# Designing a nanobody against bacterial phosphoglycerate mutase

The starting design is a 114-residue nanobody, modelled against a helical face of bacterial phosphoglycerate mutase and its neighboring loops. Every structure and binding outcome here is computed rather than measured.

Target: MPTLFLVRHGETDWNRSGQIMGERPVPLNRHGVAQAQRLAESLQGRPIEALYSSPVARALQTADILSSALHLPVTVDGGLTEVGVGQWEGRYWKDLTDEIIRQNFYARPQEARPPGGETLHEVQNRAVAAVERAGAGVRAGSLLFVSHADVLRAILAHYLRIDLQTARQMRIDHASLTALDINGTVTDLLFLNLTADTRDPR

Starting design: QVQLVESGGGLVQAGGSLRLSCAASGSILSTSLVGWYRQAPGKQRELVAAIFTNGNTSYADSVKGRFTLSRDNAKNTVYLQMNSLKPEDTAVYYCNVQSLTQYWGQGTQVTVSS

Backbone model:
Amino acid sequence: MPTLFLVRHGETDWNRSGQIMGERPVPLNRHGVAQAQRLAESLQGRPIEALYSSPVARALQTADILSSALHLPVTVDGGLTEVGVGQWEGRYWKDLTDEIIRQNFYARPQEARPPGGETLHEVQNRAVAAVERAGAGVRAGSLLFVSHADVLRAILAHYLRIDLQTARQMRIDHASLTALDINGTVTDLLFLNLTADTRDPR
Amino acid sequence: QVQLVESGGGLVQAGGSLRLSCAASGSILSTSLVGWYRQAPGKQRELVAAIFTNGNTSYADSVKGRFTLSRDNAKNTVYLQMNSLKPEDTAVYYCNVQSLTQYWGQGTQVTVSS
């Protein structure tokens, strides 16, 4: 049975400004690089067997930093890609004039989508498929996935058997680590949203 | 300032091959995450292939098995060998380097006729 480590990419300037990135190749900012480096240090000694990443630049950059520290190759899987935000890309959340569609996107994850984008249910389906592909033929050990907050929430919702609306309530910070232990149909959430800042008190 | 220069684009018939080159001033390509991206008209720029700092390569599902990314450190150049080209591969191809600063080339057009 695999343990899943779920990583959100480090911070970008568009995260700070509140701009909607989608798949746009926005890089990590200096703080985001530092976050990923601290995460990499905290992962030393964990028995991670494989590292997967979203193809989006900020995730690739985070994965590259982790790959160097863990001595693992990065495997890109398109199923881990950020939510397709369509015509919302580049807009500011605060300036989005179609607020009803934005609210419905998270409230109605099976049908609501950004114009030209994806529903959260579609994201969940492809993200879970990526995790299942990576886990195929793995009897034991740990797999690490670098992706995006809403994608990771969708994965968590699937394995924890909670609805996508409720999954929005899980806080997933930049460069955070979440872990699941999967035993057939039983899933244990080992920890949620662990950052390097909380490591030292333990 | 680092400049990236792509070359090798052009018009090719479906089933054909092209080799794209990305050359940089200095040695930045040997020490950084390097990606090839493409953008078709009206579509988002998407990753095609990446070579990571440790030298491993990875590919988008749509090109896996047809495209091969390699690096020549002596020439400070990264290559994208594109085989079995399809009309869907038609796009502007961009070289990208993730170092202390992100760098992009100007792009090179690839057009695959049916």

Numbering is sequential along each chain, with no antibody scheme. Binder L33 (CDR1) and F52 (CDR2) rest on the target helix bearing L60 and D64. In CDR2, T53, N54, N56 and S58 hydrogen-bond to target D64, S67, V74 and V76, respectively. CDR3's Q102 meets target P27, while framework residues Q44, L47 and W104 reach target E89, P55 and P25.

Each mutant edits the working design, the best so far, and is compared with it.

## 1. Q98F+S99N

In CDR3, Q98 only grazes target P27, A57 and Q61, and S99 brushes Q61. Would Q98F+S99N likely compromise the binder's hold?

Prediction: Unlikely; the hold probably tightens. F98 settles against all three target residues, while N99 stays peripheral. The ring plausibly fills a partly nonpolar patch, though neither edit is tested alone. Both carry forward into the working design.

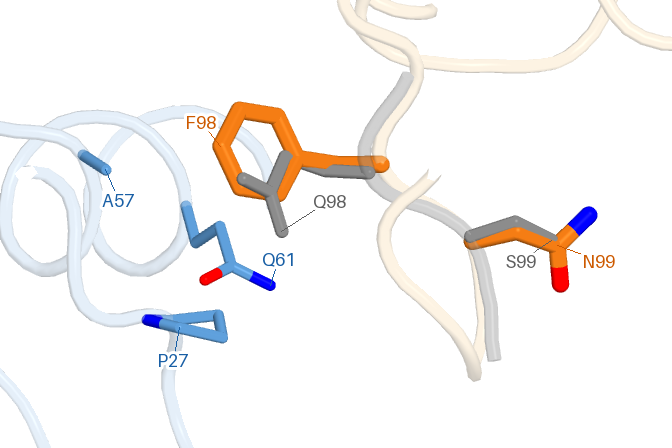
Q98F+S99N beside target P27, A57 and Q61, with old side chains gray, new ones orange and target residues blue. These views use one predicted model apiece and draw its polar contacts as dashes; the description keeps to bonds found in a majority of the models.

## 2. F52R+F98L

F52 lies against target L60, D64 and V74, and F98 against P27, A57 and Q61. Does F52R+F98L reduce how well the binder holds on?

Prediction: Yes, greatly. The model finds no reliable placement. Both aromatic rings are gone, and arginine's charge may suit the leucine and valine poorly, despite the nearby aspartate.

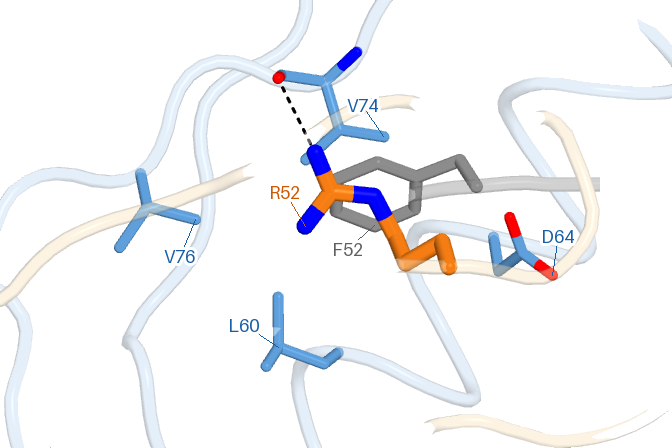
F52R with target L60, D64, V74 and V76.

## 3. L33A+F52Y

L33 contacts target L60, Q61 and D64, alongside F52. Does L33A+F52Y retain, exceed or fall short of the working design's binding?

Prediction: It falls far short, and its position on the target is uncertain. Alanine may leave a gap, and tyrosine's hydroxyl may lack room or a partner.

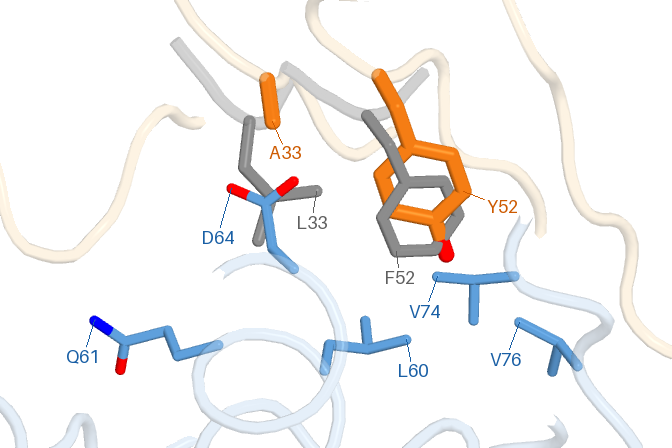
L33A+F52Y overlaid on the working design's pose, near target L60, Q61, D64 and V74.

## 4. L33I+F52L

L33 and F52 share target L60 and D64. Should I expect L33I+F52L to leave binding intact, or change it?

Prediction: Change it, much for the worse. Both replacements touch the same target residues as before, but binder L47 loses target L60 and V76, and binder N54 loses its bond to L72. New hydrogen bonds elsewhere do not compensate. Shape seems to matter beyond hydrophobicity.

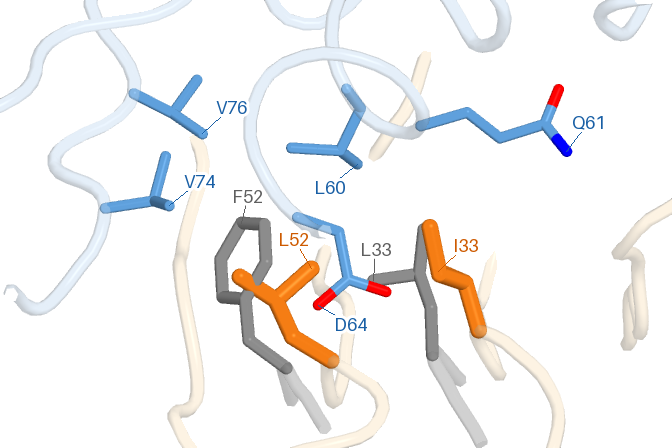
L33I+F52L with target L60, Q61, D64 and V74.

## 5. N54H+N56K

N54 hydrogen-bonds to target S67 and the L72 backbone. N56 touches target P73 and bonds to the V74 backbone. Would dropping N54H+N56K from the panel mean missing a better binder?

Prediction: No; binding declines steeply. H54 keeps the S67 bond and K56 still meets P73, but both backbone bonds disappear. These larger residues may fit poorly against the target loop.

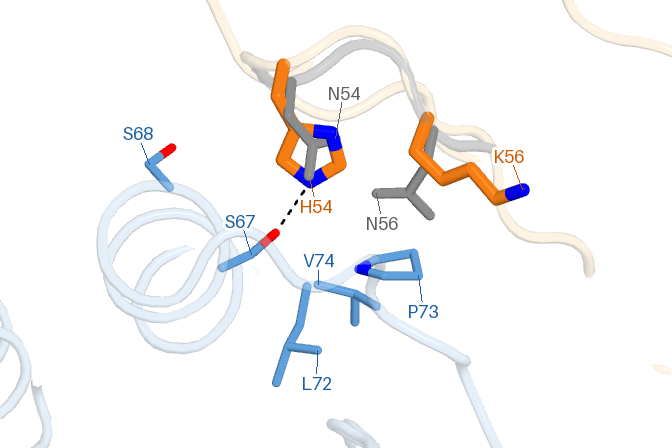
N54H+N56K with target S67, L72, P73 and V74.

## 6. F52W+T53S

F52 covers target L60, D64 and V74, while T53 bonds to D64 through backbone and side chain. Is F52W+T53S likely to compromise the hold?

Prediction: Yes, severely. S53 keeps the bonds and W52 additionally reaches target V76, yet binder N54 loses L72, and N56 loses P73 and V74. The larger ring may displace the rest of CDR2.

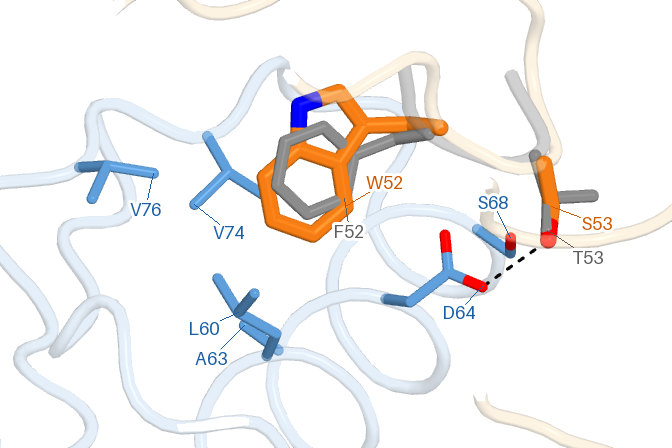
F52W+T53S with target L60, D64, V74 and V76.

## 7. L33W+N54D

L33 sits on target L60, Q61 and D64, and N54 bonds to S67 and L72. May I ask whether L33W+N54D reduces the hold?

Prediction: It does, sharply, and no dependable complex emerges. Tryptophan may crowd the helix, while aspartate's side chain cannot donate a hydrogen bond to a backbone carbonyl.

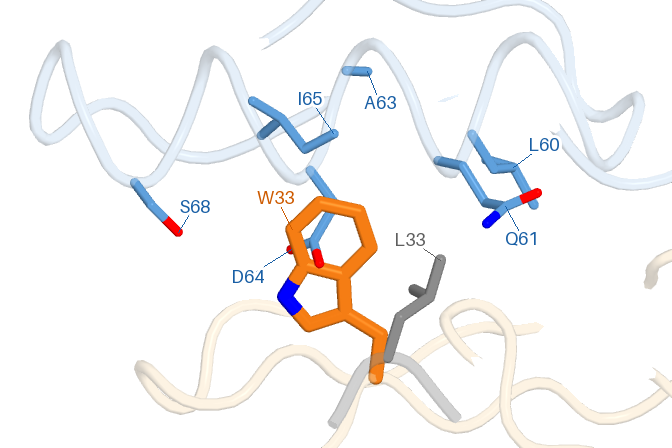
L33W overlaid on the working design's pose, near target L60, Q61 and D64.

## 8. N56M+F98D

N56 engages target P73 and V74, and F98 covers P27, A57 and Q61. Does N56M+F98D retain, exceed or fall short of the working design's binding?

Prediction: It falls far short, with no trustworthy docking. Placing a charge against proline and alanine is probably costly, and methionine gives up asparagine's hydrogen-bonding amide.

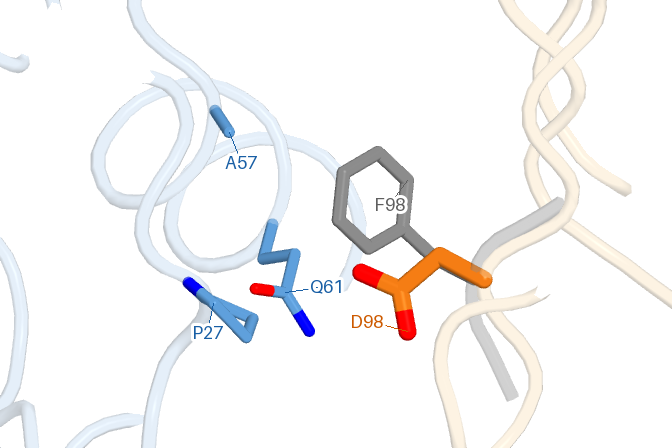
F98D overlaid on the working design's pose, near target P27, A57 and Q61.

## 9. N56S+Y59F

N56 meets target P73 and the V74 backbone, whereas Y59 in CDR2 only skims V76. Should I expect N56S+Y59F to change binding?

Prediction: No, binding stays about the same. S56 keeps P73 without the V74 bond, and F59 remains marginal. That bond appears dispensable, although a new contact between binder L100 and target V33 may offset its loss. Neither edit is adopted here.

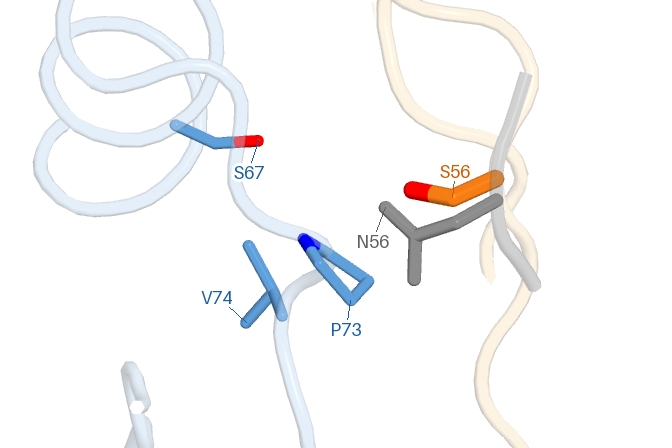
N56S with target S67, P73 and V74.

## 10. L33I+T101S

L33 touches target L60, Q61 and D64, while T101 in CDR3 has no lasting contact. Would skipping L33I+T101S mean missing a better binder?

Prediction: No; binding declines. I33 keeps those neighbors and S101 stays free. Despite gains elsewhere, binder Q44 and N54 lose their bonds to target E89 and L72. Isoleucine's branching may shift the fit, as the L72 bond also vanishes in mutant 4.

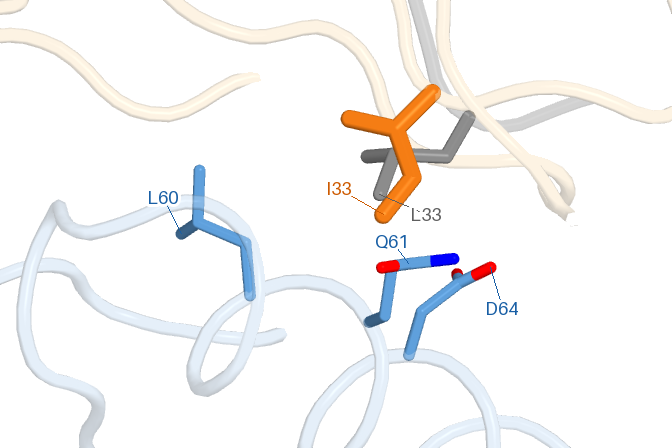
L33I with target L60, Q61 and D64.

## 11. N56L+F98Q

N56 contacts target P73 and V74, and F98 rests on P27, A57 and Q61. Would N56L+F98Q likely compromise the hold?

Prediction: Yes, heavily. The restored Q98 hardly reaches its patch. L56 keeps P73 without the V74 bond, and binder N54 loses target L72. This fits a useful role for the ring at 98, though L56 may share the blame.

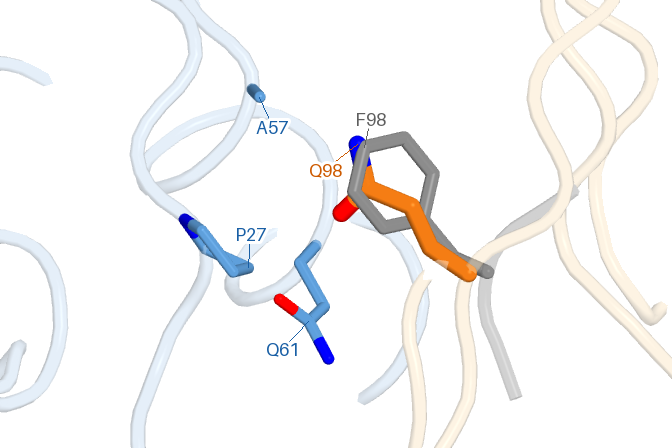
F98Q with target P27, A57 and Q61.

## 12. T57R+Y59T

In CDR2, T57 has no persistent target contact and Y59 just brushes target V76. Does T57R+Y59T reduce the hold?

Prediction: No, the hold is essentially unaffected. R57 finds no steady partner and T59 remains at the fringe, which probably explains the tolerance. The working design stays unchanged.

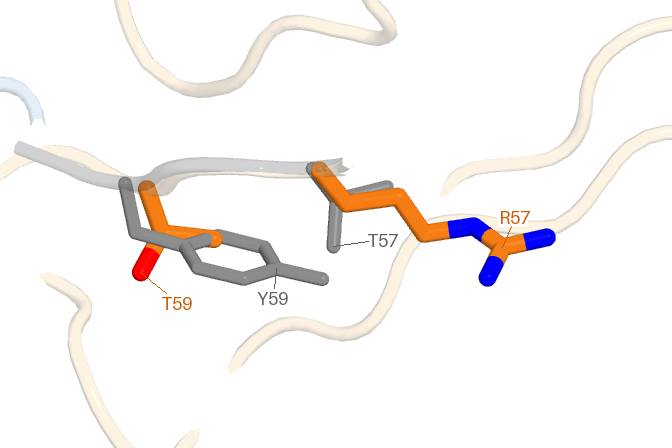
T57R+Y59T, with no target residue close enough to draw.

## 13. L33Y+N56T

L33 lies on target L60, Q61 and D64, and N56 on P73 and V74. Does L33Y+N56T retain, exceed or fall short of the working design's binding?

Prediction: It falls short. Y33 loses Q61, T56 keeps only P73, and binder N54 loses its bond to target S67. Tyrosine may follow the helix surface less well than leucine.

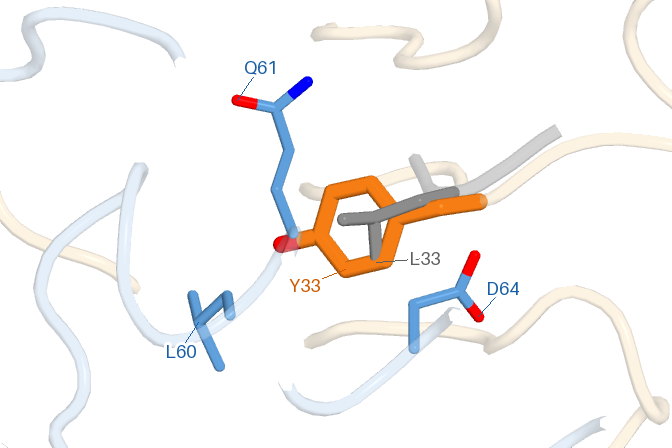
L33Y with target L60, Q61 and D64.

## 14. N56S+Q102I

N56 touches target P73 and bonds to V74. Q102 rests on target P27 and bonds to the P25 backbone. Should I expect N56S+Q102I to leave binding intact, or change it?

Prediction: Change it, for the better. S56 keeps only P73, while I102 lies against both P25 and P27, whose rings plausibly suit a nonpolar partner. Binder F98, N99 and L100 gain contacts with target L60, Q61 and N29, respectively. Binder N54 loses target S67, but binder D61 also escapes the like charge of target D77. Neither edit is isolated, and both join the working design.

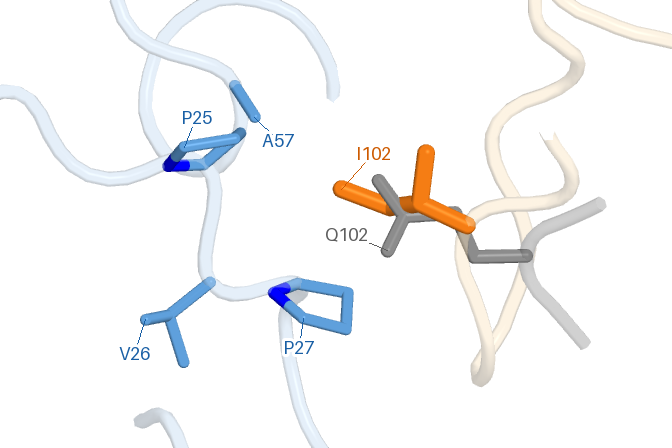
Q102I with target P25, V26, P27 and A57.

## 15. F52H+T53Y

F52 contacts target L60, D64 and V74, and T53 bonds to D64. I'm tempted to drop F52H+T53Y; would I miss a better binder?

Prediction: No; binding drops sharply, and the model cannot place the mutant reliably. Histidine may be too polar, and tyrosine too long to reproduce threonine's bonding.

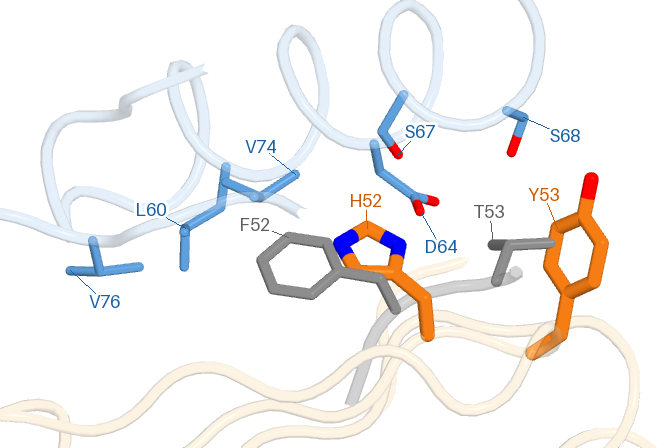
F52H+T53Y overlaid on the working design's pose, near target L60, D64, S67 and V74.

## 16. F52I+S56Y

F52 sits against target L60, D64 and V74, and S56 against P73. Would F52I+S56Y likely compromise the hold?

Prediction: Yes, drastically, leaving the binding geometry unresolved. Isoleucine lacks the flat ring, and tyrosine may crowd the target loop.

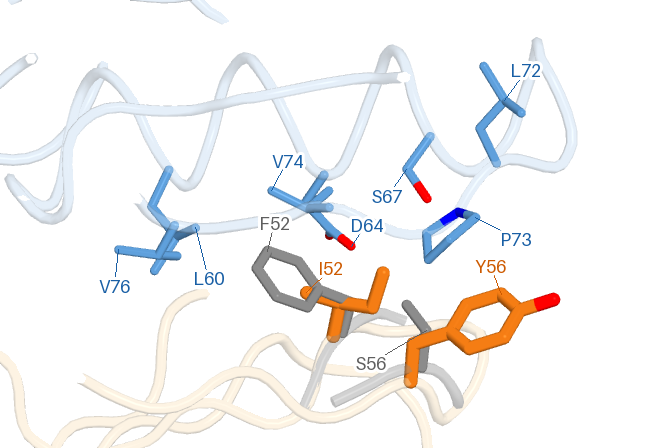
F52I+S56Y with target L60, D64, P73 and V74.

## 17. S58L+L100S

S58 touches target V76 and bonds to its backbone, while L100 in CDR3 leans on target N29 and R30. Does S58L+L100S reduce the hold?

Prediction: Yes, greatly, and no convincing arrangement is found. Losing the hydroxyl at 58, the bulk at 100, or both could be responsible.

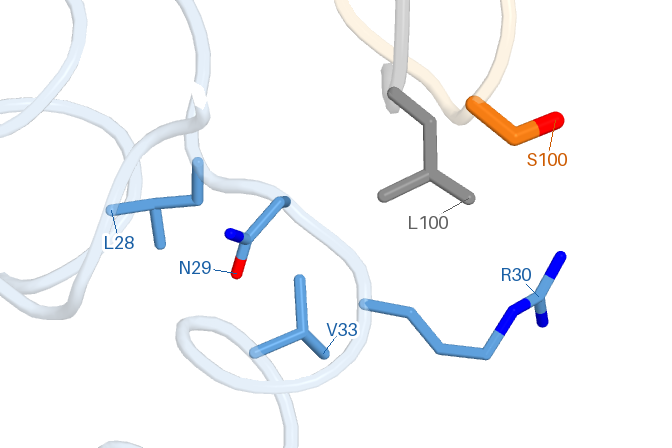
L100S overlaid on the working design's pose, near target N29, R30 and V33.

## What this target wants from a binder

The best design overall is mutant 14, carrying N56S+Q98F+S99N+Q102I. It is predicted to bind better than the start, with a confidently modelled interface.

Final design: QVQLVESGGGLVQAGGSLRLSCAASGSILSTSLVGWYRQAPGKQRELVAAIFTNGSTSYADSVKGRFTLSRDNAKNTVYLQMNSLKPEDTAVYYCNVFNLTIYWGQGTQVTVSS

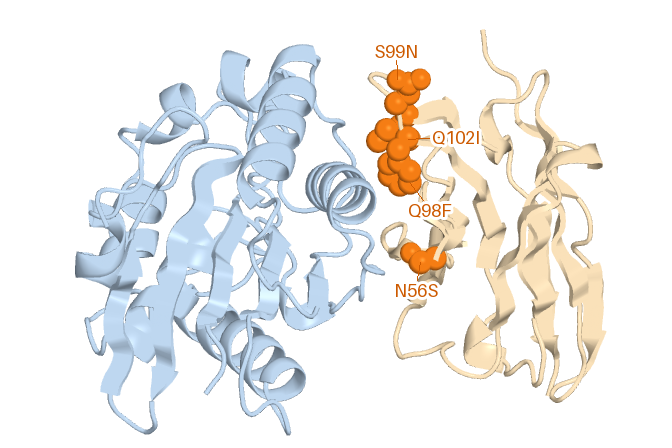
The final complex, with the target pale blue, the binder pale orange and side chains that differ from the start as orange spheres.

Because edits come in pairs, preferences at single positions are inferences. The predictions favor a nonpolar core of binder L33, L47 and F52 around target L60. Every mutant that changes 33 or 52 fares worse, even with conservative replacements.

In CDR2, they favor compact polar residues: T53 bonding to target D64, N54 to the L72 backbone and S58 to the V76 backbone. Position 56 accepts asparagine or serine beside target P73, while 57 and 59 appear tolerant.

In CDR3, they favor hydrophobic side chains: F98 on target A57, L60 and Q61, L100 on N29 and R30, and I102 on P25 and P27, with framework W104 also on P25. They disfavor reshaping the core, putting a polar or charged residue at 98, and adding bulk at 53, 54, 56 or 58.